Mutating a nanobody against a Kaistia phage tail assembly chaperone

Target, the chaperone or possibly one domain of it: MATREDPDEATRFVWDAFWCLTTDRPVGFATGPIPWTAIDRFAIRHRLDDADSFERFHALIRAMDSTYLDHLEREREKARKDQPHNGNA

Starting binder, a 122-residue nanobody: QVQLVESGGGLVQAGGSLRLSCAASGSIDFIFRMGWYRQAPGKQRELVAVIYAGVVTDYADSVEGRSTISSDNAKNTVYLQLSSLKPEDTAVYYCNANVVQFGGPAVLSSYWGQGTQVTVSS

A model of the two together, with the target as the first chain:
């Protein structure tokens, strides 16, 4: 039986970075991915600026972002299907 | 709730190989990190190998070159292939997963399996 615990420090860093970065999405028209430039600027500020460190960080943020965007799309589809019919036709 | 089930442990002679498997089940949107730790009698638990998001791997120095971690994301399963086994690899091997759930508030949680014994004889 697995017991729920807090994640390790390395995982927590990327998790916190993702939530810092999610506010940088384009707003108003579509839910898009976190911009590459936001990921790059965050990485530079946190001294992940050699090629290998950036590639690892970028890959992790992109993987989480892709899953999050899929989740948002599933929630939108669920909401559309669950909308009651509104008014007379 | 998430369950981790390890398999593949056992007794093996030095120089041999084993393949450990860990399958995660339950409420999982994303497995951010999955991997293996081990604990020998009288010693602290130590990292063996991890894979992040199915793409980025890290290995402890003691097993680098002798181990390969891989994942099957469709099955929420991670595999650890250990080769050229030595008696000092004898330990209980634990699976660990850091799991994301995007339900109401998004949650990141760590889960552990019950462990599988690996014994390497000379």
């Amino acid at each position: 039986m697995a017991t729920r615990e807090d994640p390790d420090e390395a995982t927590r860093f990327v998790w916190d970075a993702f939530w810092c970065l999610t506010t940088d999405r384009p707003v108003g028209f579509a839910t898009g991915p976190i911009p590459w430039t936001a990921i790059d600027r965050f990485a530079i500020r946190h001294r992940l600026d050699d090629a290998d460190s950036f590639e690892r960080f970028h890959a992790l943020i992109r993987a989480m972002d892709s899953t999050y965007l899929d989740h948002l799309e599933r929630e939108r589809e669920k909401a559309r299907k669950d909308q009651p019919h509104n008014g007379n036709a | 709730q998430v369950q981790l089930v390890e398999s593949g442990g056992g007794l093996v002679q030095a120089g041999g190989s084993l393949r450990l498997s860990c399958a995660a089940s339950g409420s999982i949107d994303f497995i951010f990190r999955m991997g293996w730790y081990r604990q020998a009698p009288g010693k602290q638990r130590e990292l063996v190998a991890v894979i992040y998001a199915g793409v980025v791997t890290d290995y402890a120095d003691s097993v680098e070159g002798r181990s390969t971690i891989s994942s099957d994301n469709a099955k929420n399963t991670v595999y650890l292939q250990l080769s050229s086994l030595k008696p000092e690899d004898t330990a209980v091997y634990y699976c660990n997963a850091n799991v994301v759930q995007f339900g109401g508030p998004a949650v990141l949680s760590s889960y552990w399996g019950q462990g599988t014994q690996v014994t390497v004889s000379s």

The site is largely helical. The target offers a nonpolar surface at Val14, Trp15, Trp19, Leu60, Ala63, Met64 and Tyr68, alongside Pro7, Thr11 and the charged Asp8, Arg56 and Arg74. All three CDR loops of the binder reach the site. Numbering runs sequentially along each chain and follows no antibody scheme. Every structure and change in binding here is computed, and none is measured. Each candidate is made from the reference, the best design so far, and compared with it.

Binding after Phe32 to Trp, Arg33 to Lys, Tyr52 to Glu and Tyr111 to Met is predicted to be on par with that of the reference, the starting design. In CDR1, Trp32 trades the target's Leu60 for Trp15 and Met64, and Lys33 preserves the salt bridge to its Asp8. In CDR2, Glu52 pairs with the target's Arg56 while the binder's Asp58 lets go of it. Met111 in CDR3 keeps the tyrosine's contacts. These exchanges may cancel, and none is kept.

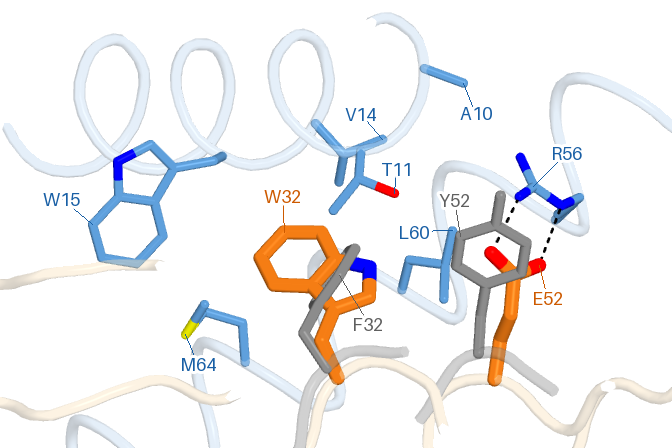
Phe32 to Trp and Tyr52 to Glu near the target's Trp15, Arg56 and Leu60, with old side chains gray, new ones orange and target residues blue. Each close-up shows one of several predicted models, with close polar atoms joined by dashes; the text counts only contacts that most of the models share.

With Phe30 to Ile, Phe32 to Tyr, Val56 to Gln and Ala106 to Leu introduced, predicted affinity falls sharply. The candidate has no reliable placement on the target, so new contacts cannot be read. All four original residues lie against nonpolar parts of the target, where the polar groups of Tyr32 and Gln56 could be costly, but no single cause can be identified.

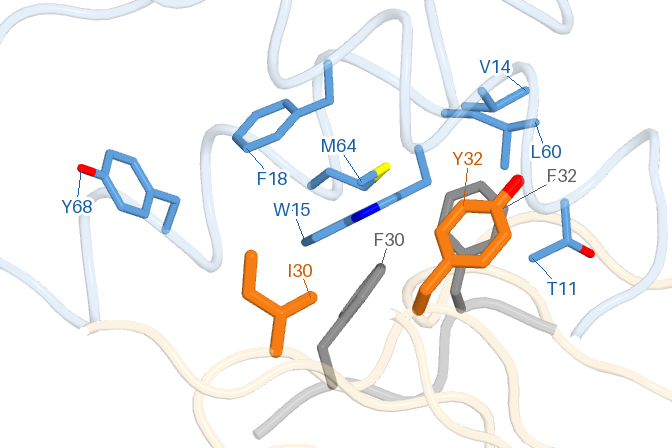
Phe32 to Tyr and Phe30 to Ile near the target's Val14, Leu60 and Met64.

Compared with the reference, the binder carrying Phe30 to Asn, Val56 to Ile, Asp58 to Met and Leu108 to Ala shows a predicted loss of affinity. Asn30 hydrogen-bonds to the target's Arg74, replacing ring contacts with Ala63, Met64 and Thr67. Ile56 moves to the target's Ala59, Met58 swaps a salt bridge for packing, and Ala108 in CDR3 loses steady contact. The binder shifts, taking Phe32 off the target's Thr11, Val14 and Leu60. Lost nonpolar packing is a plausible cause.

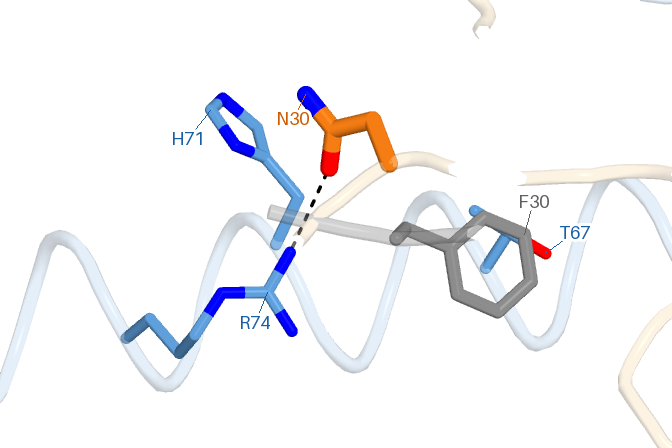
Phe30 to Asn near the target's Thr67, His71 and Arg74, with the old binder laid onto the new pose.

Binding after Phe30 to Thr, Asp58 to Ile, Asn98 to Gln and Phe102 to Glu is predicted to be far worse than that of the reference. No dependable pose emerges. In the reference, Phe102 of CDR3 sits among the target's Trp19, Thr67, Tyr68 and His71, a largely aromatic setting likely to disfavor a carboxylate, though the other mutations may contribute.

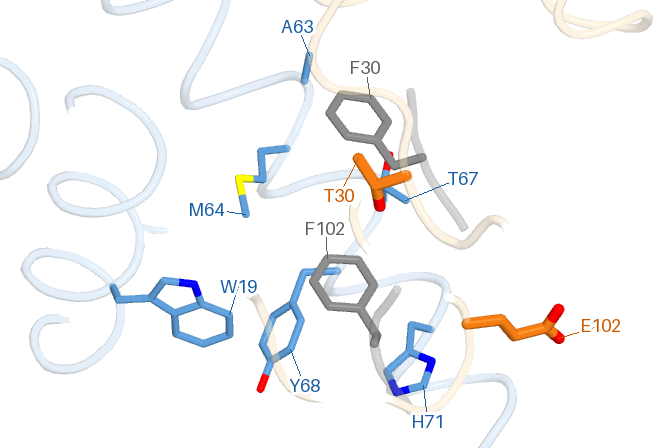
Phe102 to Glu and Phe30 to Thr, laid onto the earlier pose near the target's Trp19, Met64 and Tyr68.

With Leu108 to Ala introduced alone, predicted affinity falls. Leucine covers the target's Pro7, Thr11 and Trp15, whereas alanine only grazes its Glu5 and Pro7. The binder's Ala106 also leaves Trp19, and its Asp29 loses a salt bridge to Arg74. A methyl group seems too small to fill this space, which may partly explain the earlier loss involving Ala108.

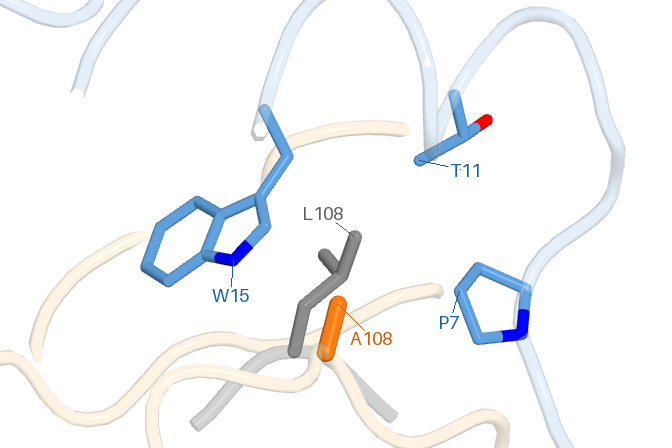
Leu108 to Ala beside the target's Pro7, Thr11 and Trp15.

Relative to the reference, the binder carrying Val107 to Thr shows a predicted gain in affinity. This CDR3 valine brushes the target's Arg4 and Trp15, and threonine brushes only Trp15. A hydroxyl may suit a position that is probably exposed, but the contacts do not explain the gain. This candidate becomes the reference.

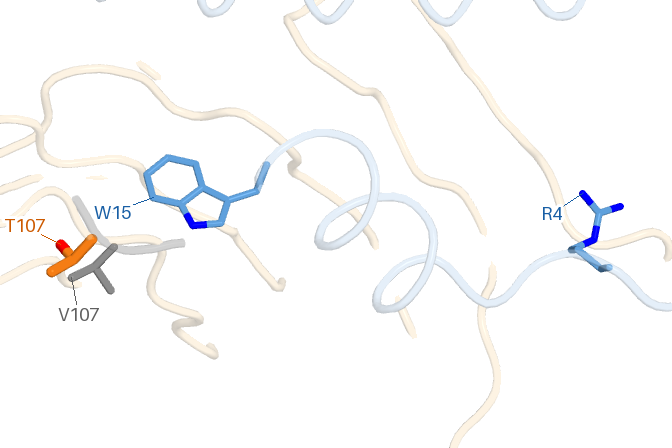
Val107 to Thr near the target's Arg4 and Trp15.

Binding after Tyr59 to Asp and Leu108 to Ile is predicted to match that of the reference. Position 59 in CDR2 makes no lasting contact in either form. Isoleucine meets the target's Thr11 and Trp15 just as leucine does, suggesting that nonpolar bulk matters more here than branching. Neither mutation is kept.

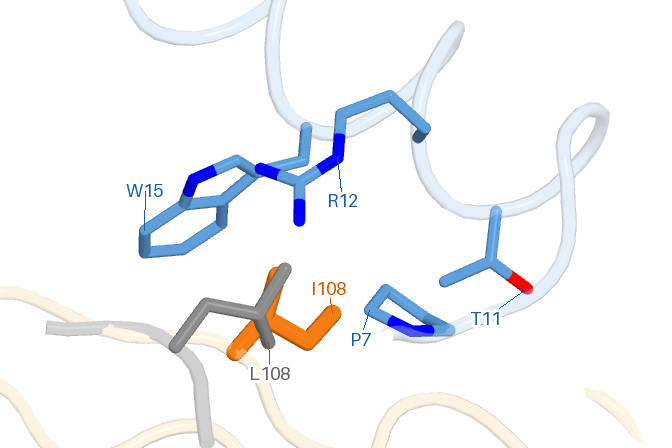
Leu108 to Ile beside the target's Thr11 and Trp15.

With Arg33 to Ser, Val56 to Leu, Asn98 to His and Ala106 to Pro introduced, predicted affinity rises. Ser33 gives up arginine's salt bridge to the target's Asp8 and its hydrogen bonds to Thr11 and the Pro7 backbone. His98 in CDR3 takes over that area: where asparagine meets only Thr11, the ring also lies against Pro7 and Asp8 and hydrogen-bonds to Asp8. The small serine may make room for it. Leu56 retains the target's Arg56 and Leu60, while Pro106 retains its Trp15 and Trp19 and may stiffen the loop. Credit cannot be divided, and all four enter the new reference.

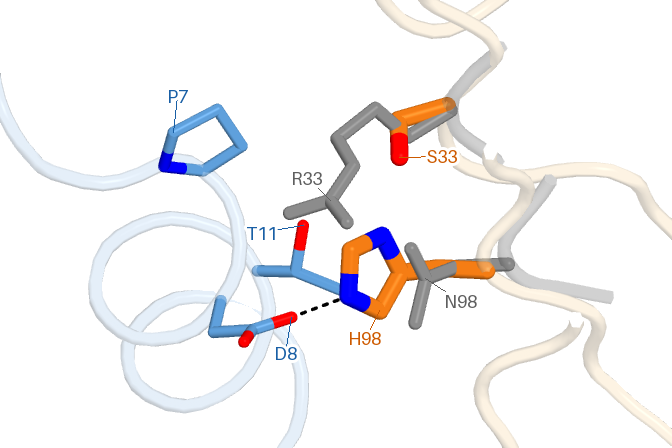
Asn98 to His and Arg33 to Ser beside the target's Pro7, Asp8 and Thr11.

Against this reference, the binder carrying Thr57 to Ser shows no change in predicted affinity. The CDR2 threonine only skims the target's Arg56 and serine has no stable partner, so little seems at stake. Thr57 stays.

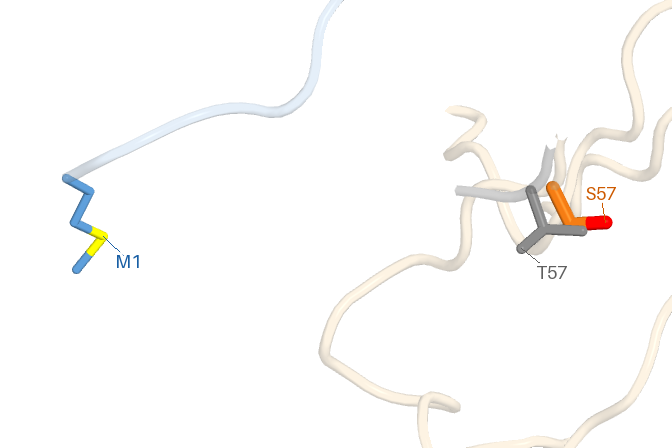
Thr57 to Ser with the target's Met1.

Binding after Phe30 to Ser is predicted to be on par with that of the reference. Serine abandons the ring's contacts with the target's Ala63, Met64 and Thr67, while the binder's Phe102 picks up Trp15 and Phe18, perhaps in compensation. Phe30 is retained, but in this background it appears dispensable.

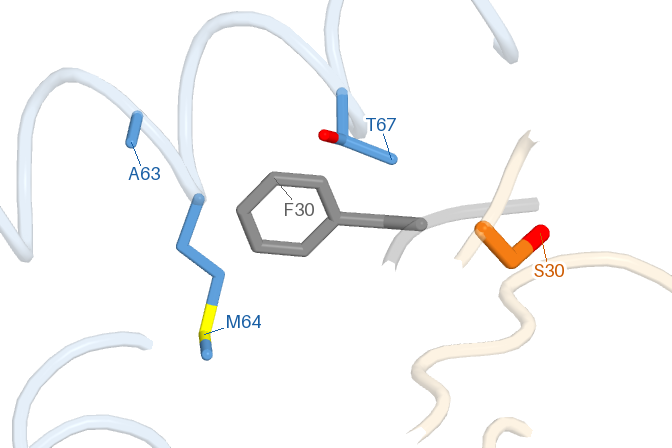
Phe30 to Ser beside the target's Ala63, Met64 and Thr67.

With Phe32 to Met and Val55 to Ile introduced, predicted affinity rises. Met32 keeps the target's Thr11, Val14 and Met64 and exchanges Leu60 for Trp15. In CDR2, Ile55 reaches the target's Ala59, where valine has no steady contact. The binder's Val100 and Phe102 also gain Met64, although Asp29 loses its salt bridge. Flexible methionine and longer isoleucine may improve the nonpolar fit, but neither is tested alone. Both pass into the new reference.

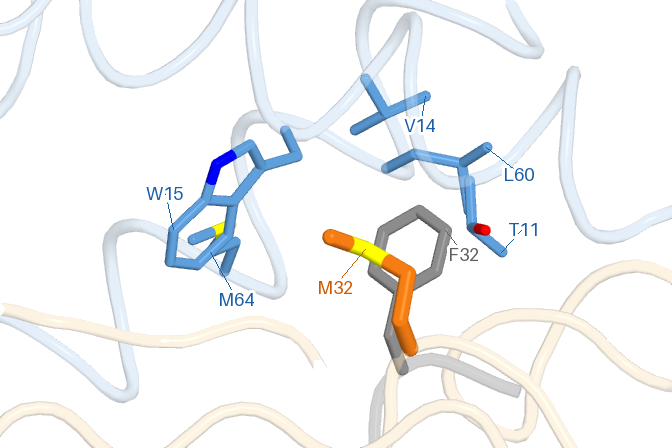
Phe32 to Met among the target's Thr11, Val14, Trp15, Leu60 and Met64.

Compared with the reference, the binder carrying Ser110 to Asn shows unchanged predicted affinity. Both small polar residues make only glancing contact with the target's Asp8 from CDR3. Ser110 stays.

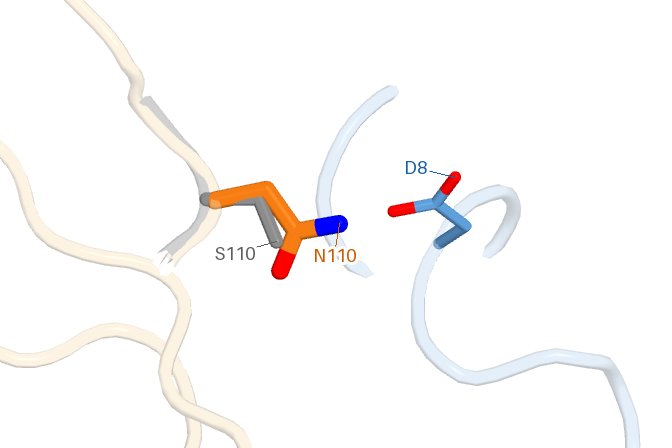
Ser110 to Asn near the target's Asp8.

Binding after Leu56 to Tyr, Asp58 to Ile, Phe102 to Met and Gly103 to Arg is predicted to be far worse than that of the reference. Tyr56 adds the target's Ala59, but Ile58 loses the salt bridge to its Arg56. Met102 holds the target's Trp19 and His71 while losing Met64, Thr67 and Tyr68, and Arg103 finds no partner. The pose shifts, pulling the binder's Leu47 and Val50 off Pro7. Weakening CDR2 and CDR3 together may unseat the binder.

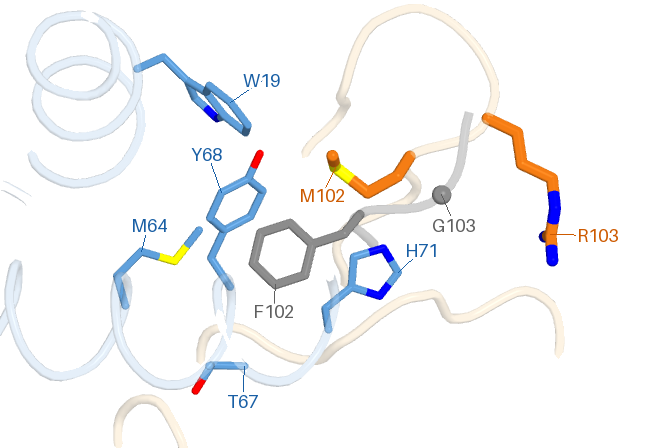
Phe102 to Met and Gly103 to Arg near the target's Trp19, Tyr68 and His71.

With Phe102 to Leu introduced, predicted affinity holds steady. Leucine loses the target's Trp19, Met64 and Thr67 but keeps Tyr68 and His71, and its backbone hydrogen-bonds to His71. That bond may offset the reduced packing, so an aromatic ring seems optional. Phe102 remains in the reference.

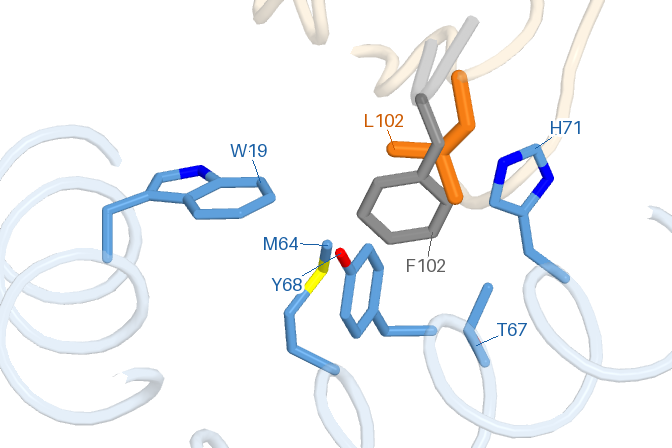
Phe102 to Leu near the target's Trp19, Tyr68 and His71.

Relative to the reference, the binder carrying Val99 to Ile and Ser109 to Asp shows no predicted change in affinity. Neither CDR3 position engages the target steadily before or after, which probably explains the tolerance. Neither mutation is kept.

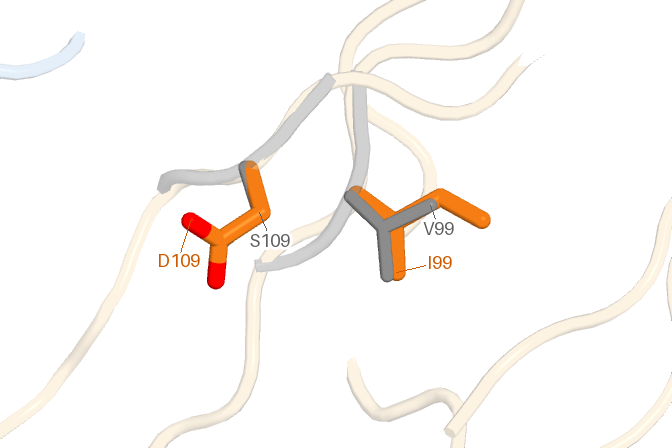
Val99 to Ile and Ser109 to Asp, with no target residue close enough to draw.

Binding after Ala53 to Leu and His98 to Asn is predicted to be worse than that of the reference. In CDR2, Leu53 presses against the target's Leu60, Ala63 and Met64, where alanine hardly makes contact, but the binder's Tyr52 loses Thr11 and Leu60. Asn98 keeps the hydrogen bond to the target's Asp8 without the ring's packing against Pro7 and Asp8. Crowding by leucine, loss of the ring, or both could be responsible.

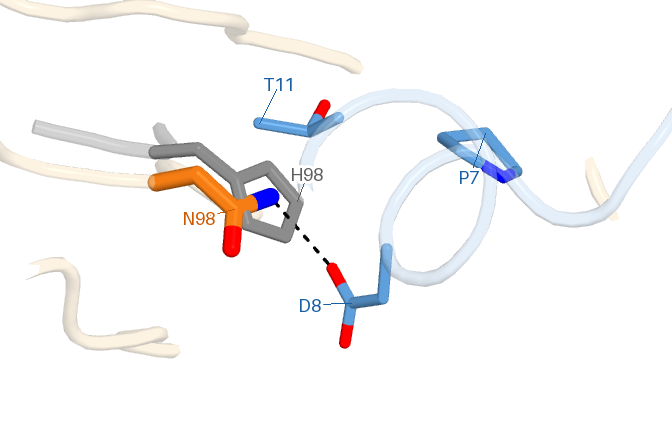
His98 to Asn beside the target's Pro7, Asp8 and Thr11.

With Asp58 to Phe introduced, predicted affinity holds steady. The salt bridge to the target's Arg56 disappears, while Phe58 and the binder's Tyr52 both engage the target's Glu5. The bridge appears replaceable, so its loss alone is unlikely to explain the earlier setbacks. Asp58 stays.

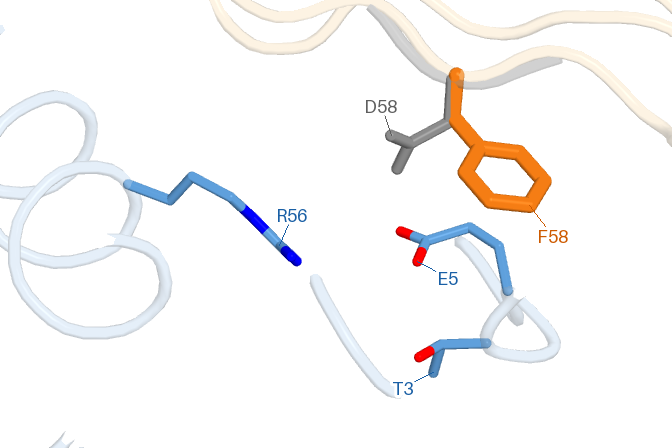
Asp58 to Phe near the target's Thr3, Glu5 and Arg56.

Compared with the reference, the binder carrying Asp29 to Asn, Val50 to Tyr, Tyr52 to Phe and Leu108 to Ser shows a large predicted loss of affinity. Asn29 in CDR1 stays peripheral, and Tyr50 in CDR2 meets the target's Pro7 as valine does. Phe52 keeps the target's Pro7 and Ala10 but loses Thr11 and Leu60. Ser108 gives up its packing against the target's Arg12 and Trp15, echoing the alanine result, although the mutations cannot be separated.

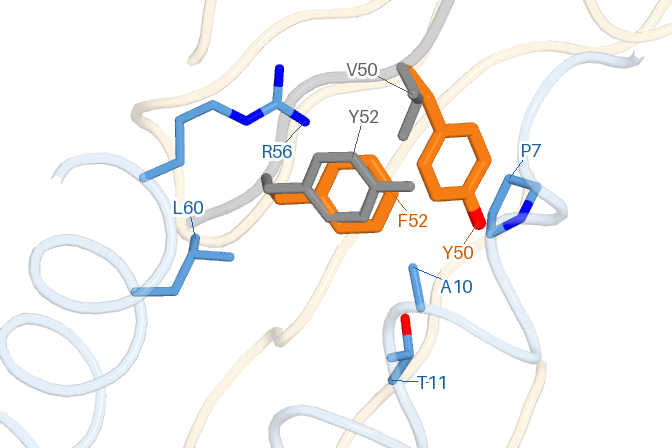
Tyr52 to Phe and Val50 to Tyr near the target's Pro7, Ala10, Thr11 and Leu60.

The best design carries Phe32 to Met, Arg33 to Ser, Val55 to Ile, Val56 to Leu, Asn98 to His, Ala106 to Pro and Val107 to Thr. It is predicted to bind far better than the starting design, with a confidently modelled interface.

Final binder: QVQLVESGGGLVQAGGSLRLSCAASGSIDFIMSMGWYRQAPGKQRELVAVIYAGILTDYADSVEGRSTISSDNAKNTVYLQLSSLKPEDTAVYYCNAHVVQFGGPPTLSSYWGQGTQVTVSS

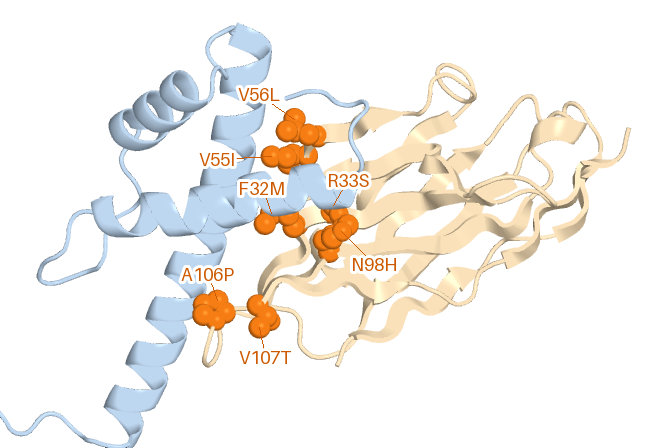
The whole final complex, target pale blue and binder pale orange, with side chains that differ from the start as orange spheres.

For this target, the predictions favor nonpolar cover over its Val14, Trp15, Trp19 and Met64, supplied by the binder's Met32, Val100, Phe102, Pro106 and Leu108. Position 108 does best with a large aliphatic side chain, leucine or isoleucine, and position 102 accepts phenylalanine or leucine. Around the target's Pro7, Asp8 and Thr11, the favored combination is His98, which both packs and hydrogen-bonds, with a small Ser33, supported by Val50 and Tyr52. The binder's Ile55 and Leu56 cover the target's Ala59 and Leu60, and Thr107 is preferred to valine for reasons the contacts leave unclear. The binder's Phe30 and Asp58 each prove replaceable.

The predictions argue most directly against shrinking Leu108. With less certainty, since these come in combinations, they also disfavor a charge at 102, a bulky residue at 53 paired with loss of His98, and altering several packing residues in ways that give up nonpolar contact.